The target is an archaeal RNA 2',3'-cyclic phosphodiesterase.

Target sequence: MVKALIRTFIAVELDPGFGGKIRQVQERFSEFDLKFVNPEIVHITLKFLGDIKESKVPSIAAALDSIMCEPFEAKIGGLGVFPKPSNPKVLWLGAEGNFETLHNDVETVLKPFGFKEDERGFTAHATLARVKSLNKDQKNSFINILKELKNIEIGSMQVNKVLLKKSTLTPEGPIYETLHTVYLD

Starting binder sequence: QEEEEERNSERRRRFEAAFDELLEILRENPDDDDAINSVLDDEVIDLFLEFSPYWGALLAFPF

Modelled complex:
């Protein structure tokens, strides 16, 4: 049954006040065939947990309350793509701050649950759009906008909480629900 | 529990195989768009979006 397993991840939400500027950045790419992430749900993923039994949520939430990372200031900015500028598949926004420590603390407190640890490297970022298709002329235009905006500054925010989120995929995109909030202190 | 772990393990293995293949292409033949596109089909891109914290080594740089 679908409700027996839920798709979950752990994330930092961006400051809601960034929505306008994020939308302005996304609008610079509006001529291209992109699927944009709603600015209100743009986030930085710390760890993807996959499909877990709903009955495990209370114990995972309790473990997350043991995160020791202190609140920190983050600077949201910098624009990049994956995997490379001349063949972009994903447009993302950068983030500077103590995210590596926070990510490592998440890995540490969840270790007893048997989730595989990240050994491929962590880089804090927030997905803004998926690139569906670009023709040759569009690729040149896309790259020029990336160059113009690569050092864009969205803003600074205090990272003082971490969320356990449920993800439900729909034809209109993902819907997220917060299952638990951890306050850093 | 075993079913949960097996589903997650299969998705993880598929992501890791695609990650390693893509990294090899980007290191040795970064201009081979046909090879990149053959790895990054829509389903694989969904896996990369799910496992987004693991992108660090792929070095998707801003300009």

All structures and binding effects described here are computed, and confirming them would take experiments.

## Design 1: E50D and S52Q

With E50D and S52Q, the binder is predicted to bind better than the starting design. D50 keeps the glutamate's salt bridge to target R7 and its contact with target F48. In a binder loop, S52 only grazes the target, whereas the longer Q52 hydrogen-bonds to target H125 and T127. These bonds plausibly explain the gain, though neither mutation is tested alone. Both are carried forward.

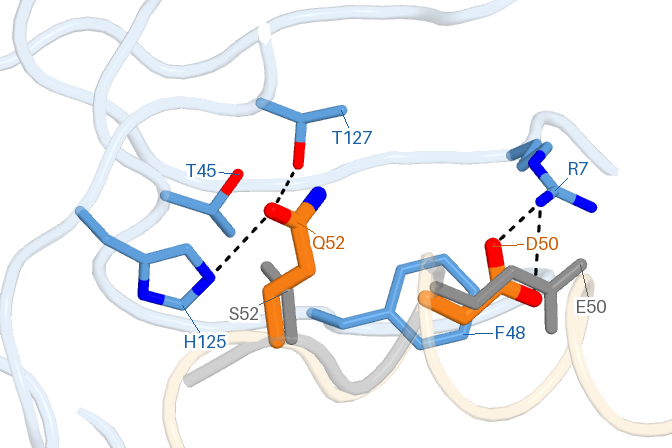
E50D and S52Q near target R7, F48, H125 and T127, with old side chains in gray, new ones in orange and target residues in blue. In every panel, a dashed line is a polar contact in that particular model; the description keeps to bonds found in a majority of the models.

## Design 2: W55V

The W55V variant underperforms the best design so far in predicted binding. The loop tryptophan lies against target F82, V90 and H125, while valine only brushes target G121 and is probably too small to cover this largely nonpolar patch. W55 stays.

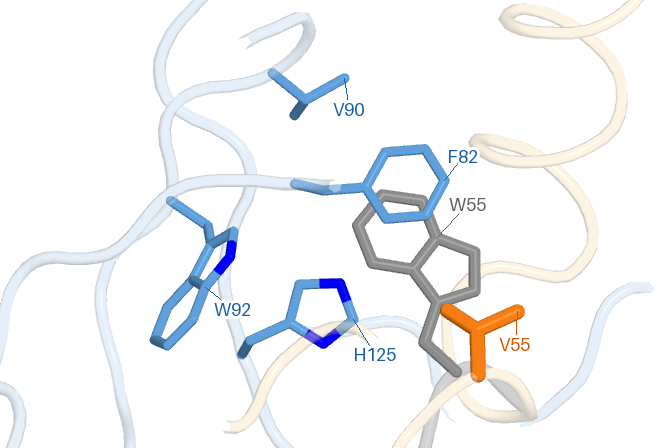
W55V with target F82, V90, W92 and H125.

## Design 3: I45L

For I45L, computed binding is weaker than in the best design so far. Both isomers, in the binder's third helix, rest against target K89 and R130. Binder L40 loses contact with target K89, but the contacts offer no clear explanation. I45 is retained.

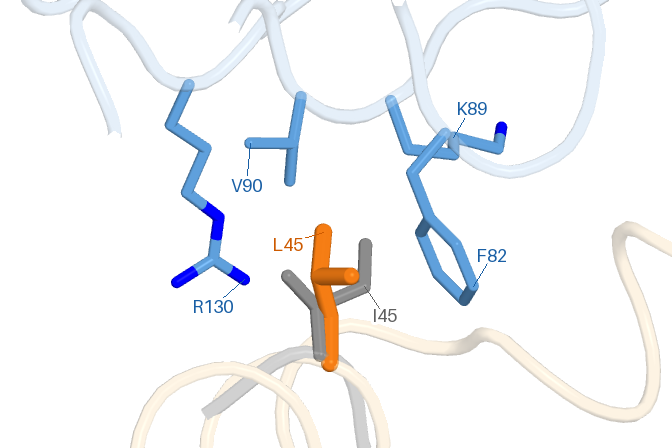
I45L with target F82, K89, V90 and R130.

## Design 4: E4D and D50E

According to the prediction, the E4D and D50E variant binds worse than the best design so far. In the first helix, E4 forms a salt bridge with target K56 and a hydrogen bond to the backbone of target K53. The shorter D4 makes neither. Position 50 keeps its partners, so lost reach at position 4 is the likelier cause. Neither mutation is kept.

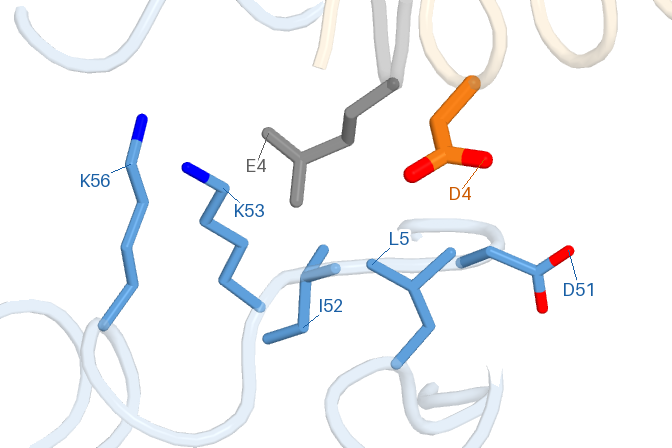
E4D with target L5, I52, K53 and K56.

## Design 5: D33N and F63N

Set against the best design so far, D33N with F63N is a predicted tie. In the second helix, N33 preserves the hydrogen bond to target N87 but, being neutral, gives up the salt bridge to target K139. The terminal residue touches target P85 as either phenylalanine or asparagine. The pair is not adopted.

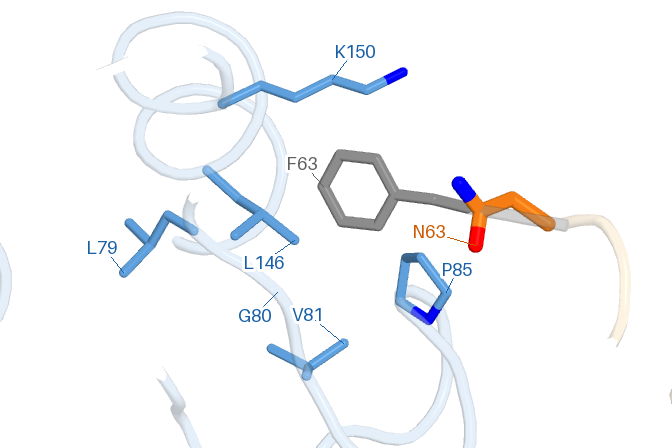
F63N with target V81, P85, L146 and K150.

## Design 6: D42L

With D42L, predicted binding ends up far worse than in the best design so far, and the variant cannot be placed reliably on the target. D42, in the third helix, holds target R130 through a salt bridge and a backbone hydrogen bond. Leucine cannot pair with that positive charge, which probably removes an anchor. D42 stays.

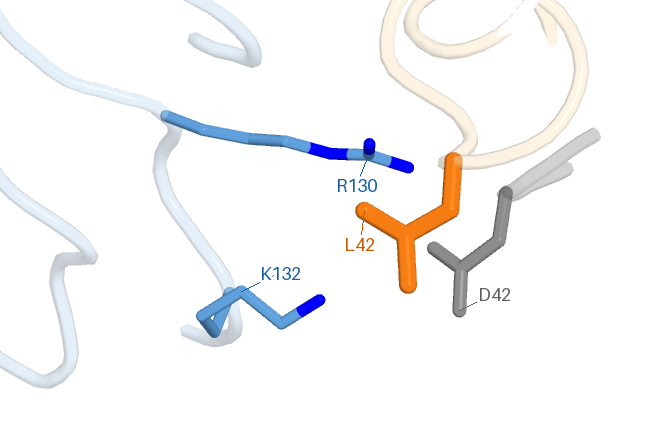
D42L, laid onto the earlier design's pose, with target R130 and K132.

## Design 7: A57E and P62G

The A57E and P62G variant outperforms the best design so far in modelled binding. Both positions lie in the fourth helix. A57 shares a backbone hydrogen bond with target R120, which E57 only skims. P62 has no consistent contact, while G62 lightly touches target G80, V81 and P83 to P85, and binder F63 gains contact with target W92. Glycine may let the chain end settle more freely, but neither mutation can be credited alone. Both are carried forward.

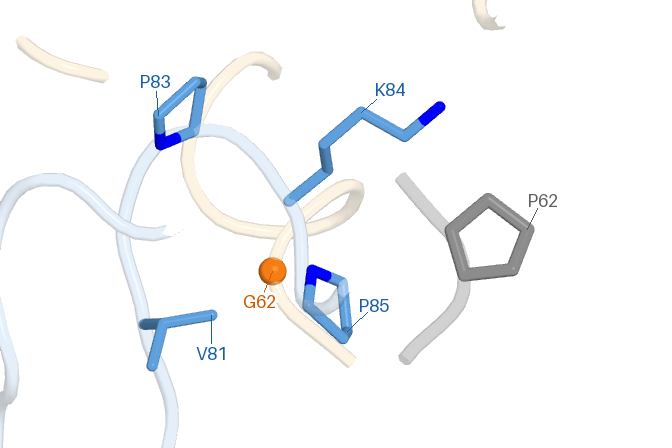
P62G, with the old binder laid onto the new pose, near target V81, P83, K84 and P85.

## Design 8: N8E and F48L

For binder mutations N8E and F48L, computed binding falls far below the best design so far. N8, in the first helix, hydrogen-bonds to the backbone of target D51. E8 loses that bond and brings a like charge close to the aspartate. In the third helix, L48 still meets target F82, though without an aromatic ring. Charge repulsion is a plausible cause, but either change could contribute. Both are discarded.

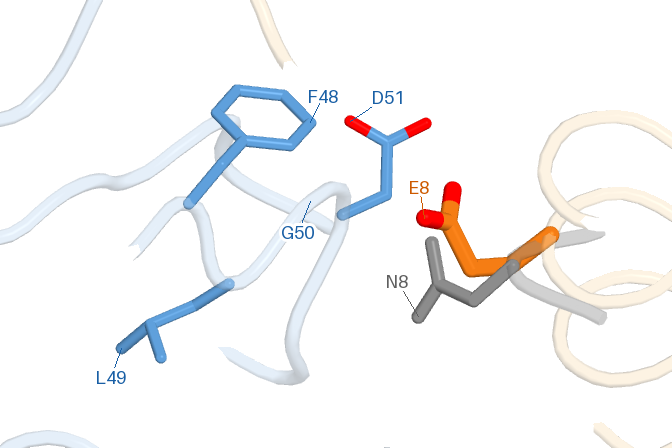
N8E with target F48, L49, G50 and D51.

## Design 9: Q1M and E16Y

The prediction has the Q1M and E16Y variant binding about as well as the best design so far. Position 1 makes little contact either way. In the first helix, Y16 trades the glutamate's salt bridge with target R120 for contact with target E119 and R120 and a hydrogen bond to the E119 backbone, perhaps an even exchange. Neither mutation is adopted.

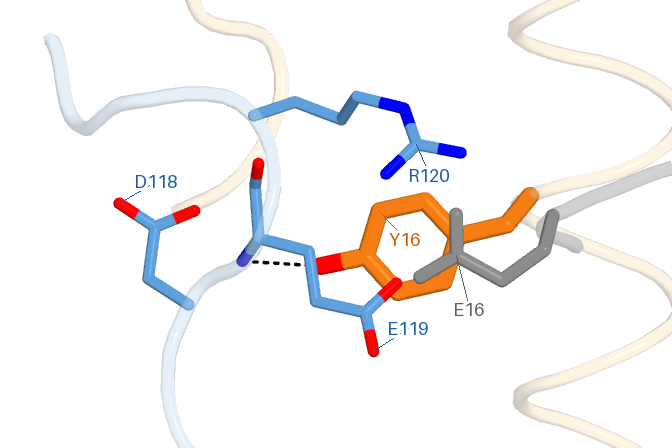
E16Y with target D118, E119 and R120.

## Design 10: I45L

I45L, now in a binder carrying E57 and G62, roughly ties with the best design so far in predicted binding. Leucine keeps the contacts with target K89 and R130 and also reaches target F82. This may offset binder L40 again losing target K89, and suggests that the swap's effect depends on its surroundings. I45 remains.

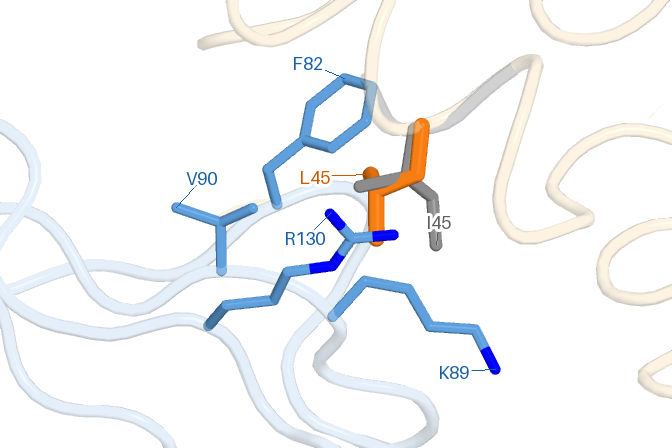
I45L with target F82, K89, V90 and R130.

## Design 11: E4D and W55F

With E4D and W55F, the binder is expected to bind far worse than the best design so far. D4 again loses target I52, K53 and K56, keeping only target L5. F55 touches target F82 and H125, but its smaller ring misses V90. Both shortened side chains may contribute, and neither is kept.

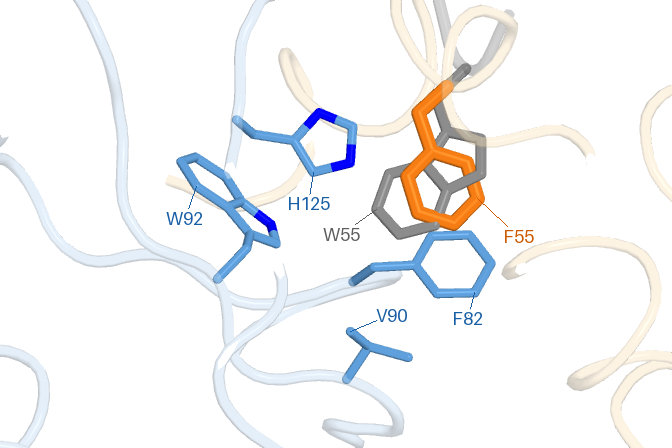
W55F with target F82, V90, W92 and H125.

## Design 12: L49A

The L49A variant's predicted binding lags far behind the best design so far. L49, in the third helix, sits against target V90, whereas alanine makes no lasting contact. Binder D42 also loses its backbone hydrogen bond to target R130, suggesting that the leucine helps seat this helix. L49 stays.

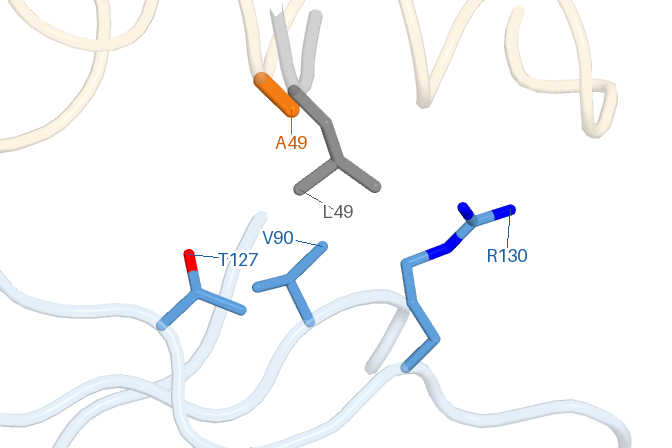
L49A with target V90, T127 and R130.

## Design 13: N8T and I45D

For N8T with I45D, computed binding is far weaker than in the best design so far, and no dependable bound arrangement emerges. Threonine may be too short to reach the backbone of target D51, and aspartate removes the nonpolar surface that I45 offers target K89 and R130. Their effects cannot be separated, and both are dropped.

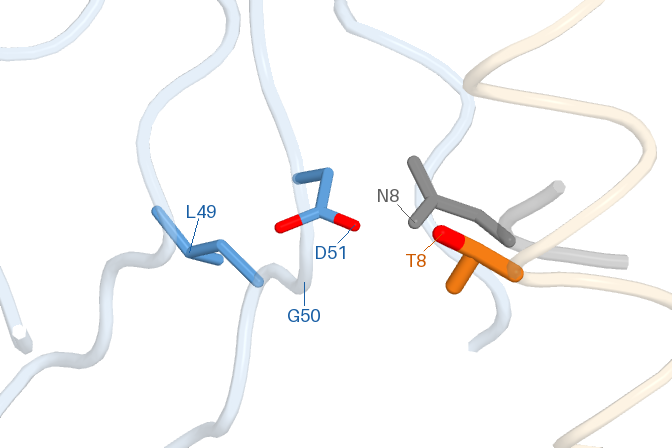
N8T with target L49, G50 and D51.

## Design 14: L26F

According to the prediction, L26F binds much like the best design so far. Either residue, in the first helix, only grazes target P83, so the larger ring appears to add little. Elsewhere, contacts are both gained and lost. L26 is retained.

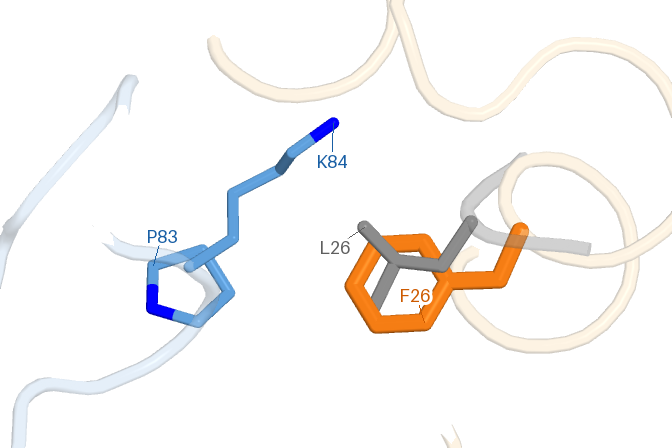
L26F with target P83 and K84.

## Design 15: F19A

Between F19A and the best design so far, the predicted binding advantage goes to the variant. F19, in the first helix, leans on target R120, which alanine scarcely reaches, while binder E16 and D20 keep their salt bridges to it. Removing the ring might ease crowding, but the contacts do not explain the gain. F19A is carried forward.

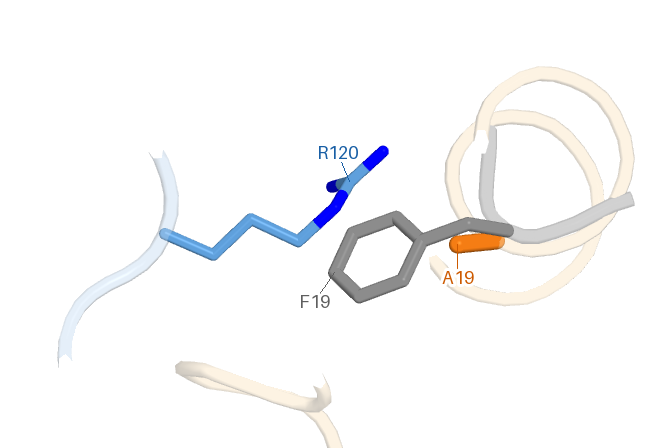
F19A with target R120.

## Design 16: W55I

With W55I, modelled binding ends up worse than in the best design so far. Isoleucine keeps contact with target H125 but loses F82 and V90. Like valine and phenylalanine, it apparently cannot span the patch that tryptophan covers. W55 stays.

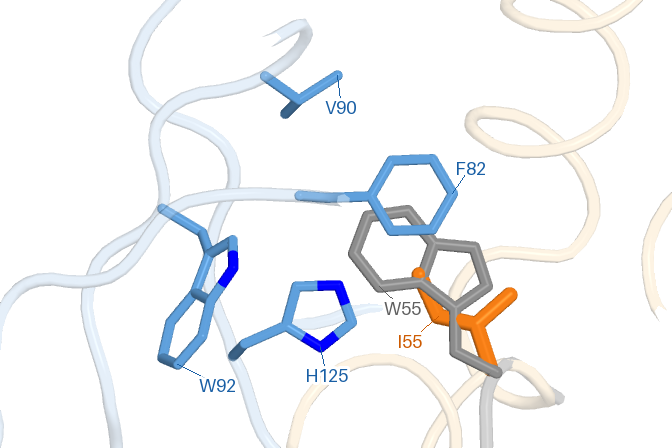
W55I with target F82, V90, W92 and H125.

## What the target favors

Design 15 is the best overall, carrying F19A, E50D, S52Q, A57E and P62G. It is predicted to bind far better than the starting design, with a confidently modelled interface.

Final binder sequence: QEEEEERNSERRRRFEAAADELLEILRENPDDDDAINSVLDDEVIDLFLDFQPYWGELLAFGF

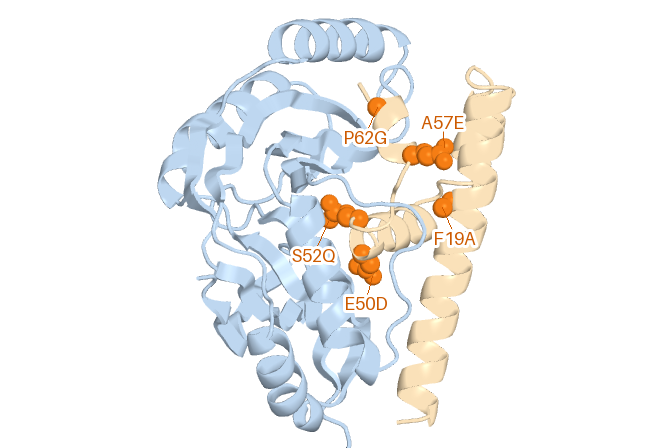
The final complex, with the target in pale blue, the binder in pale orange and side chains that differ from the start as orange spheres.

The predictions favor large nonpolar side chains over target F82 and V90, especially binder W55 and L49, with binder L22, L40, F48 and L58 also surrounding F82. Around this patch, they favor acidic residues facing the target's basic ones, most clearly binder D42 at target R130. Binder D20 and D50 likewise pair with target R120 and R7, and binder I45 supplies a nonpolar surface for target K89 and R130.

Evidence from paired mutations is less certain, but supports a long acidic E4 reaching target K56, a neutral N8 bonding to the backbone of target D51, Q52 reaching target H125 and T127, and E57 together with G62. At binder position 19, alanine is preferred to phenylalanine.

The predictions argue against shrinking binder W55 or L49 and against replacing D42 with a nonpolar residue. More tentatively, they disfavor shortening E4, charging position 45 or placing an acid beside target D51.